The target is acyl carrier protein from Leeia.

Target sequence: MTDQTILDHIKQILSENFEIEPERVHAGANLFTEFDLDSIDAVELAIGLQKLTGRRIQPQDFKEVRTVGDVIAAVQQLLAA

Starting minibinder: SNPSNEDDARVEAEIKRLFRLLIALERRLDEAKDPGEKEDIRREIARVRRRLRALAKRLGRGARDKVLDLAAEVMSQ

Predicted structure:
Amino acid sequence: MTDQTILDHIKQILSENFEIEPERVHAGANLFTEFDLDSIDAVELAIGLQKLTGRRIQPQDFKEVRTVGDVIAAVQQLLAA
Amino acid sequence: SNPSNEDDARVEAEIKRLFRLLIALERRLDEAKDPGEKEDIRREIARVRRRLRALAKRLGRGARDKVLDLAAEVMSQ
Repeated sequence: MTDQTILDHIKQILSENFEIEPERVHAGANLFTEFDLDSIDAVELAIGLQKLTGRRIQPQDFKEVRTVGDVIAAVQQLLAA
Repeated sequence: SNPSNEDDARVEAEIKRLFRLLIALERRLDEAKDPGEKEDIRREIARVRRRLRALAKRLGRGARDKVLDLAAEVMSQ
């Protein structure tokens, strides 16, 4: 799965669940300081990514994640395993 | 004191119950074909999210890590 495909899915999740305009979503965007996401939002993002990848993604995996790019890298790492 | 600890345990149990409900609602949303049913499910998801946030605020300091731990327990089934 390409980085762009993952980004598109992240945009969809953020738009549908958090009312964040897709044009604001880019690799450098900080999930917590720019979009004001909290721990509940992080869990919902993980649920959406688990559905996308078919892989088990634990919400604790987000403890080190800060940006959209960090999420993309984490998803690619899970897919490559 | 001890009542605070009992309240925390009750809050944590409810958070786990709501995460289970959230996962089930997301699954029903994917399976639903009727637009009206989809909208009803989205409304329920929004209600569950609001309640989860209210409960997380009651946990106070360390809520972020605790919420993530509770979710991980539910999602690891």

Nothing here comes from a binding measurement: every structure and outcome is a computed prediction.

Trial 1 makes three substitutions, Leu52→Asn and Arg53→Phe in helix 2 and Ala71→Phe in helix 3. Per the model, they probably impair recognition severely. Originally, Leu52 rests on target Ile40, Arg53 forms salt bridges with target Asp38 and Asp41, and Ala71 meets target Val43 and Pro59. The variant finds no reliable binding position, so we cannot assign the blame. The starting design remains the running best.

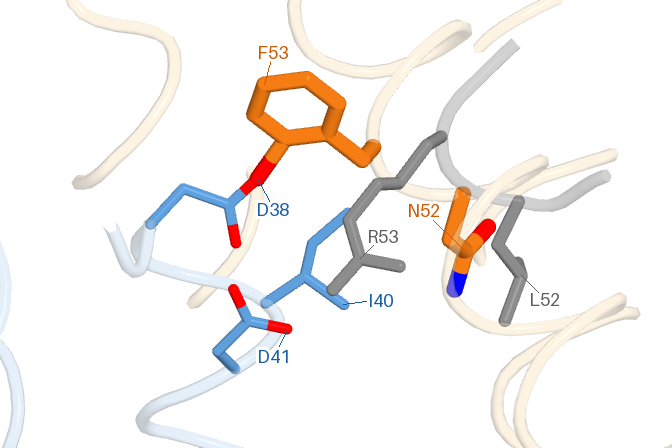
Arg53→Phe and Leu52→Asn beside target Asp38, Ile40 and Asp41, with old side chains gray, new ones orange and target residues blue. The close-ups each come from a single predicted structure, whose polar contacts are dashed; the discussion ignores those that don't recur across predictions.

Trial 2 pairs Arg27→Asp in helix 1 with Arg53→Lys, and is expected to strengthen the complex. Arg27 has no lasting partner, whereas Asp27 forms a salt bridge with target Lys51. Lys53 keeps arginine's links to target Asp38 and Asp41. The charge reversal is a plausible source of the gain, though it is not tested alone. Both substitutions carry forward.

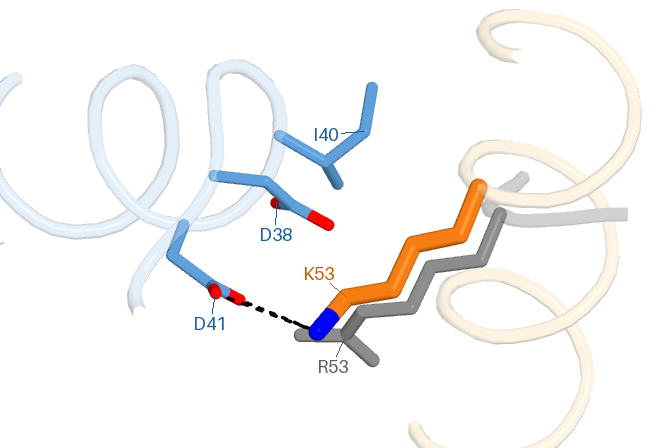
Arg53→Lys with target Asp38, Ile40 and Asp41.

Trial 3 applies Phe19→Leu in helix 1 and Val67→Gln in helix 3, and binding is presumably much reduced. Phe19 spans target Ile40 and Val43, but the smaller leucine reaches only Val43. Gln67 adds a hydrogen bond to target Ser39, which valine merely touches, and meets Ile40. A new hydrogen bond may not repay lost hydrophobic cover. The pair is dropped.

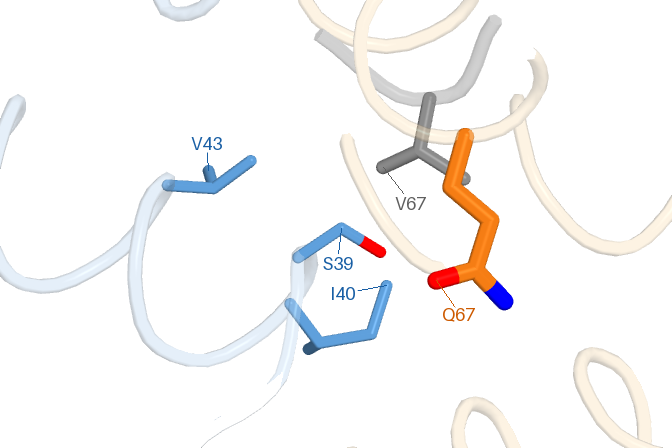
Val67→Gln with target Ser39, Ile40 and Val43.

In trial 4, the binder bearing Met75→Phe in helix 3 is predicted to perform like the running best. The ring keeps methionine's contacts with target Ile47 and Pro59 and adds Val43 and Ala46, but a backbone hydrogen bond to target Arg56 disappears. Gains and losses may cancel, and Met75 stays.

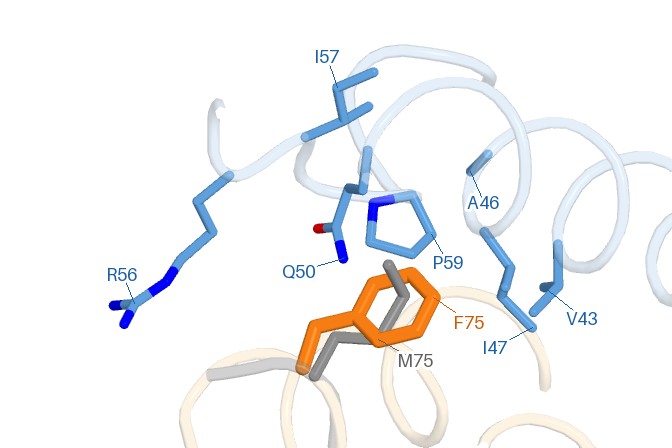
Met75→Phe amid target Val43, Ala46, Ile47, Arg56 and Pro59.

Trial 5 tests Arg64→Lys in helix 3, and predicted affinity is roughly maintained. Arginine hydrogen-bonds to the backbone of target Phe62 and Lys63, while lysine retains only the contact with Ser39. Those bonds apparently contribute little. The running best is unchanged.

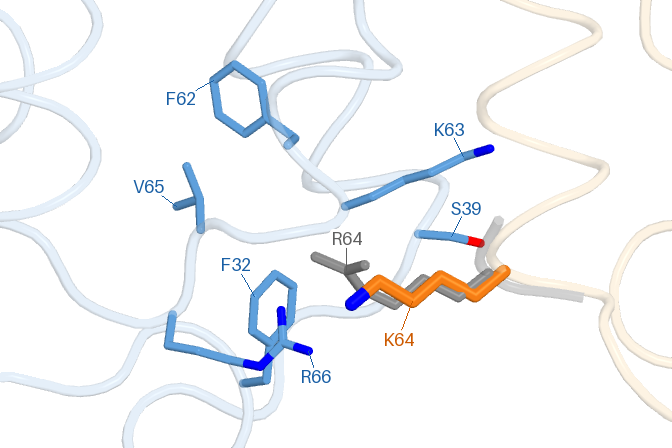
Arg64→Lys near target Ser39, Phe62 and Lys63.

Trial 6 introduces Ala71→Trp, which, per the model, probably impairs recognition. Tryptophan adds target Ile47 to alanine's partners, Val43 and Pro59, but binder Leu68, Ala72 and Met75 lose touch with Pro59, Gln60 and Ile47, respectively. The bulky ring seems to gain at its neighbours' expense, and it is not kept.

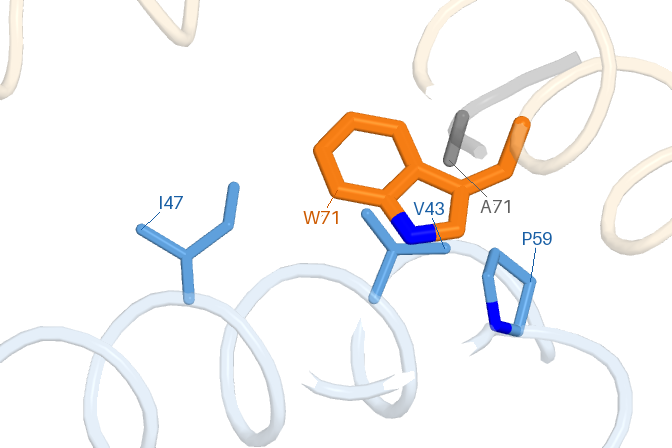
Ala71→Trp against target Val43, Ile47 and Pro59.

Trial 7 makes Leu52→Tyr, which is expected to weaken the complex greatly. Tyrosine still meets target Ile40 and adds a hydrogen bond to Glu44, but the binder shifts, taking Phe19 off Ile40 and Val67 off Ser39. The ring may be too large for the original arrangement. Leu52 stays.

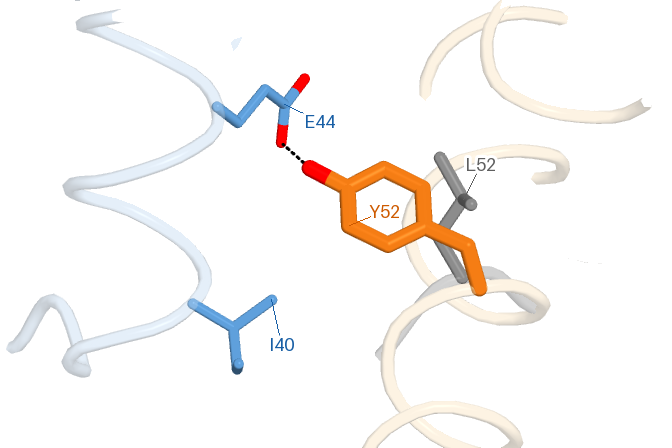
Leu52→Tyr with target Ile40 and Glu44, the old binder superimposed on the new pose.

Trial 8 applies Asp27→Glu and Lys53→Asn, and binding is presumably reduced. Glu27 keeps the charge but loses the salt bridge to target Lys51. Short, neutral Asn53 only grazes target Asp38 and Ile40, giving up the salt bridges to Asp38 and Asp41. Either loss could matter, and neither substitution is retained.

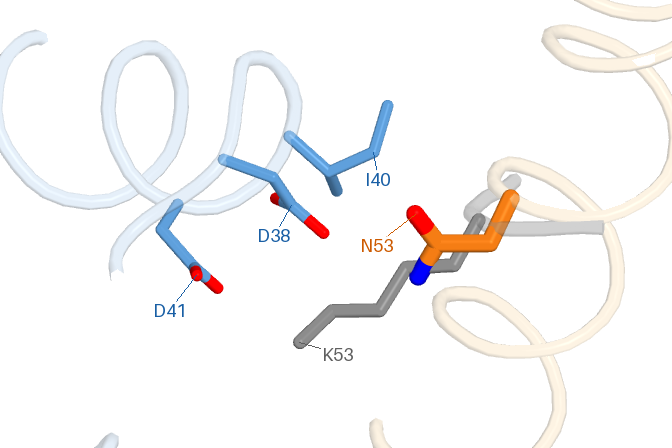
Lys53→Asn facing target Asp38, Ile40 and Asp41.

In trial 9, the binder bearing Glu26→His in helix 1 is predicted to outperform the running best. Glu26 makes a backbone hydrogen bond to target Lys51 but sits near the like charge of target Glu44. Histidine instead hydrogen-bonds to Glu44 and lies against Ile47. Replacing repulsion with a complementary contact likely explains the gain, and His26 carries forward.

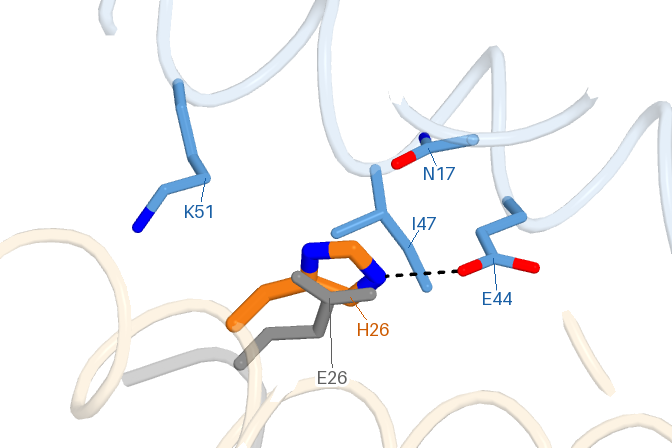
Glu26→His among target Asn17, Glu44, Ile47 and Lys51.

Trial 10 combines Phe19→Tyr with Asp65→Ser and Ala71→Val in helix 3, and predicted affinity falls sharply. Tyr19 trades target Ile40 for Ile47, Ser65 hydrogen-bonds to target Lys63, which aspartate only brushes, and Val71 stays on target Val43. As in trial 3, position 19 leaves Ile40, a suggestive parallel that does not isolate the cause. All three are discarded.

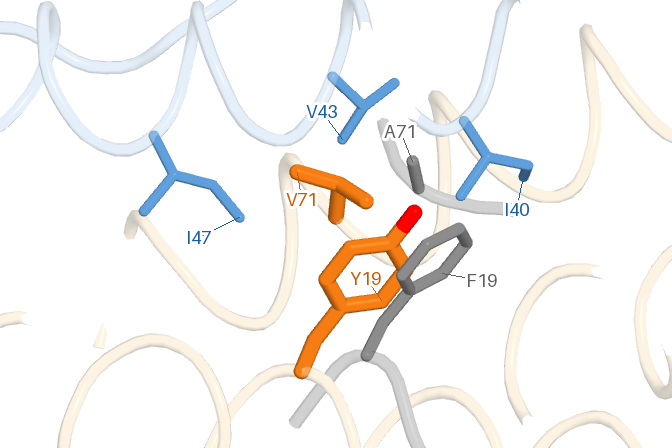
Phe19→Tyr and Ala71→Val with target Ile40, Val43 and Ile47.

Trial 11 tests Lys53→Ile alone, and, per the model, it probably impairs recognition severely. Isoleucine keeps the contact with target Ile40 but cannot form salt bridges with Asp38 and Asp41. Binder Arg49 picks up Asp41, apparently without compensating. We infer that position 53 needs a positive charge, and Lys53 stays.

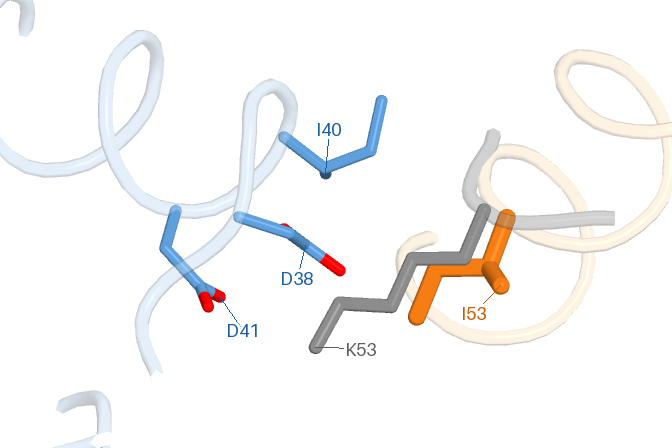
Lys53→Ile beside target Asp38, Ile40 and Asp41.

Trial 12 makes Ala56→Arg in helix 2, which is expected to leave the complex about as stable as before. Arginine keeps alanine's contact with target Ile40 and reaches Asp38 without forming a salt bridge. The position seems to have room for a longer side chain but gains little from this one, so Ala56 remains.

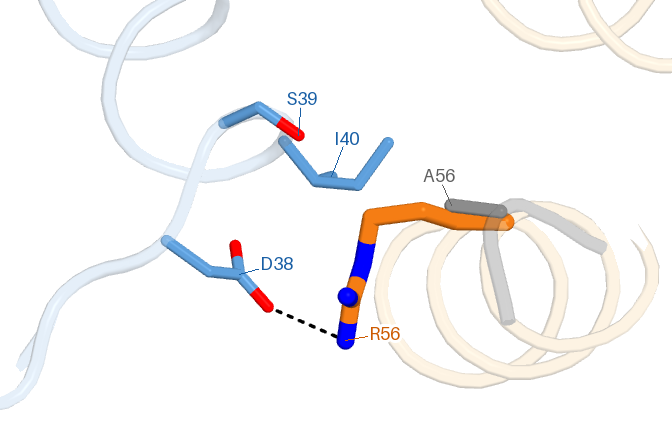
Ala56→Arg near target Asp38, Ser39 and Ile40.

Trial 13 applies Lys53→Ala, Ala72→Arg in helix 3 and Gln77→Ile at the C-terminus, and binding is presumably much reduced. Ala53 abandons target Asp38 and Asp41 and scarcely reaches Ile40. Arg72 meets target Pro59 as alanine does, while Ile77 brushes target Arg56 from a previously unengaged position. Given trial 11, the lost lysine is the likeliest cause. None is kept.

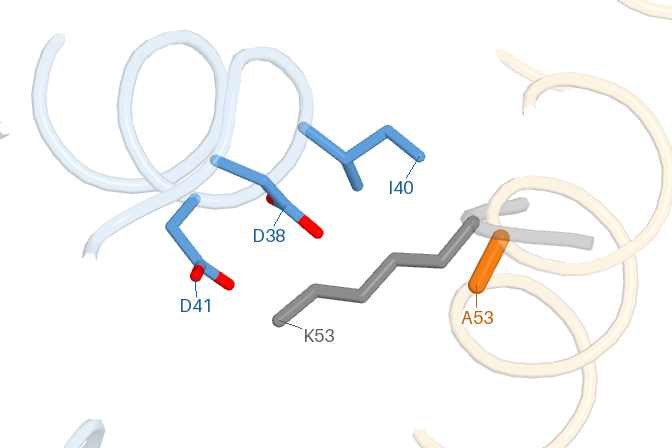
Lys53→Ala opposite target Asp38, Ile40 and Asp41.

In trial 14, the binder bearing Arg49→Tyr in helix 2 is predicted to fall far below the running best. Arginine touches target Phe18 and forms a salt bridge with Glu44. Tyrosine lies against Ile40, Asp41 and Glu44 and hydrogen-bonds to Asp41, but carries no charge. This acidic surface appears to favor a cation over broader packing, and Arg49 stays.

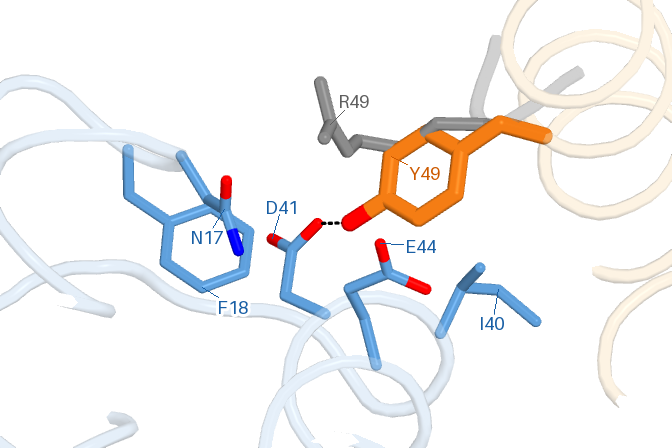
Arg49→Tyr with target Phe18, Ile40, Asp41 and Glu44.

Trial 15 combines His26→Glu, Leu52→Val and Ala56→Tyr, and predicted affinity drops steeply. Glu26 hydrogen-bonds to target Asn17 and Lys51 but restores the repulsion with Glu44. Val52 and Tyr56 both remain on target Ile40, while binder Leu22 loses Glu44 and Ile47. Trial 9 suggests the glutamate bears some of the cost, though the others may contribute. The set is dropped.

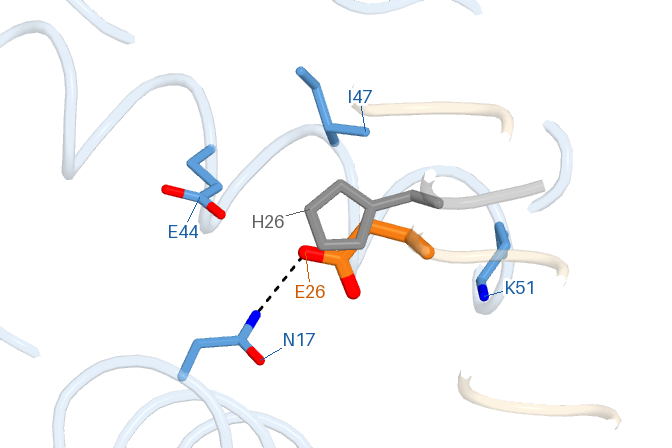
His26→Glu near target Asn17, Glu44, Ile47 and Lys51.

Trial 16 alters helix 3 with Arg64→Asp, Met75→Phe and Ser76→Asn. Per the model, these probably enhance recognition. Asp64 hydrogen-bonds to target Ser39, which arginine only touches. Phe75 keeps target Ala46 and Ile47 and exchanges Gln50 and Ile57 for Val43 and Pro59. Asn76 hydrogen-bonds to target Gln58, replacing serine's backbone bond to Arg56. Met75→Phe alone makes little difference in trial 4, so the gain may come from the polar substitutions or from the combination. All three carry forward.

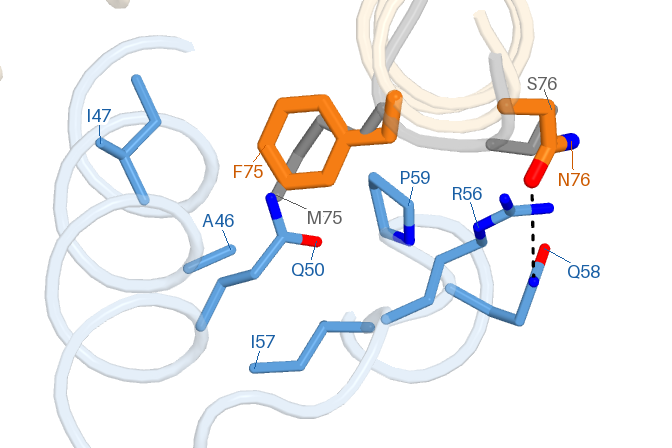
Met75→Phe and Ser76→Asn with target Ala46, Ile47, Arg56, Gln58 and Pro59.

Trial 17 pairs Arg49→Phe with Phe75→Leu, and is expected to weaken the complex greatly. Phe49 makes broad contact but forfeits the salt bridge to target Glu44 and the hydrogen bond to the backbone of Asn17, echoing trial 14. Leu75 leaves the target's Val43, Ala46, Ile47 and Pro59 for Phe62. Both changes could hurt, and neither is adopted.

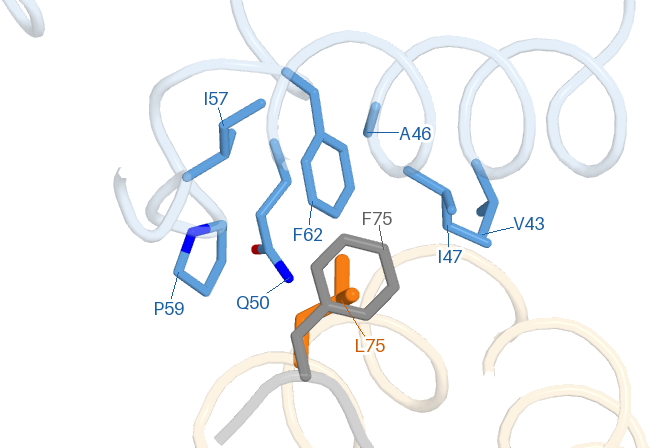
Phe75→Leu with target Val43, Ala46, Ile47, Pro59 and Phe62.

The overall best is the design from trial 16, carrying Glu26→His, Arg27→Asp, Arg53→Lys, Arg64→Asp, Met75→Phe and Ser76→Asn. It is predicted to bind far better than the starting design, with a confidently modelled interface.

Final sequence: SNPSNEDDARVEAEIKRLFRLLIALHDRLDEAKDPGEKEDIRREIARVRRRLKALAKRLGRGADDKVLDLAAEVFNQ

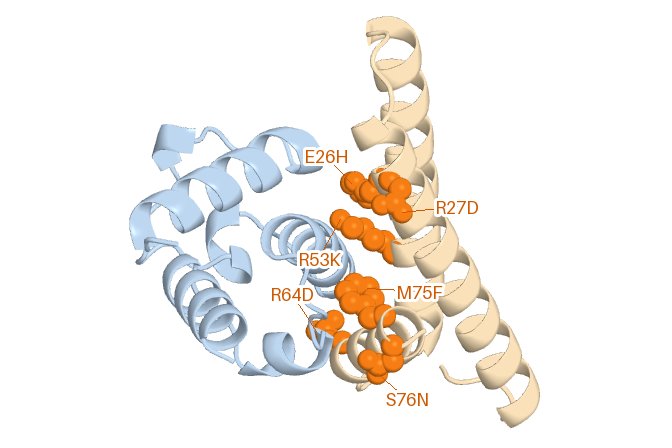
The final complex, with the target pale blue, the binder pale orange and side chains that differ from the start shown as orange spheres.

The predictions favor a binder that covers the target's hydrophobic Ile40, Val43, Ile47 and Pro59 with well-fitted side chains: Phe19, Leu52, a small Ala71, and phenylalanine or methionine at 75. Around that patch, they favor complementary charges, with Arg49 facing target Glu44, lysine or arginine at 53 facing target Asp38 and Asp41, and Asp27 facing target Lys51. His26 suits target Glu44, while Asp64 and Asn76, tested only alongside Phe75, offer hydrogen bonds to target Ser39 and Gln58. The changes to avoid, by these predictions, are removing the positive charge at 49 or 53, placing an acid at 26, putting bulky rings at 52 or 71, and probably drawing position 19 away from target Ile40.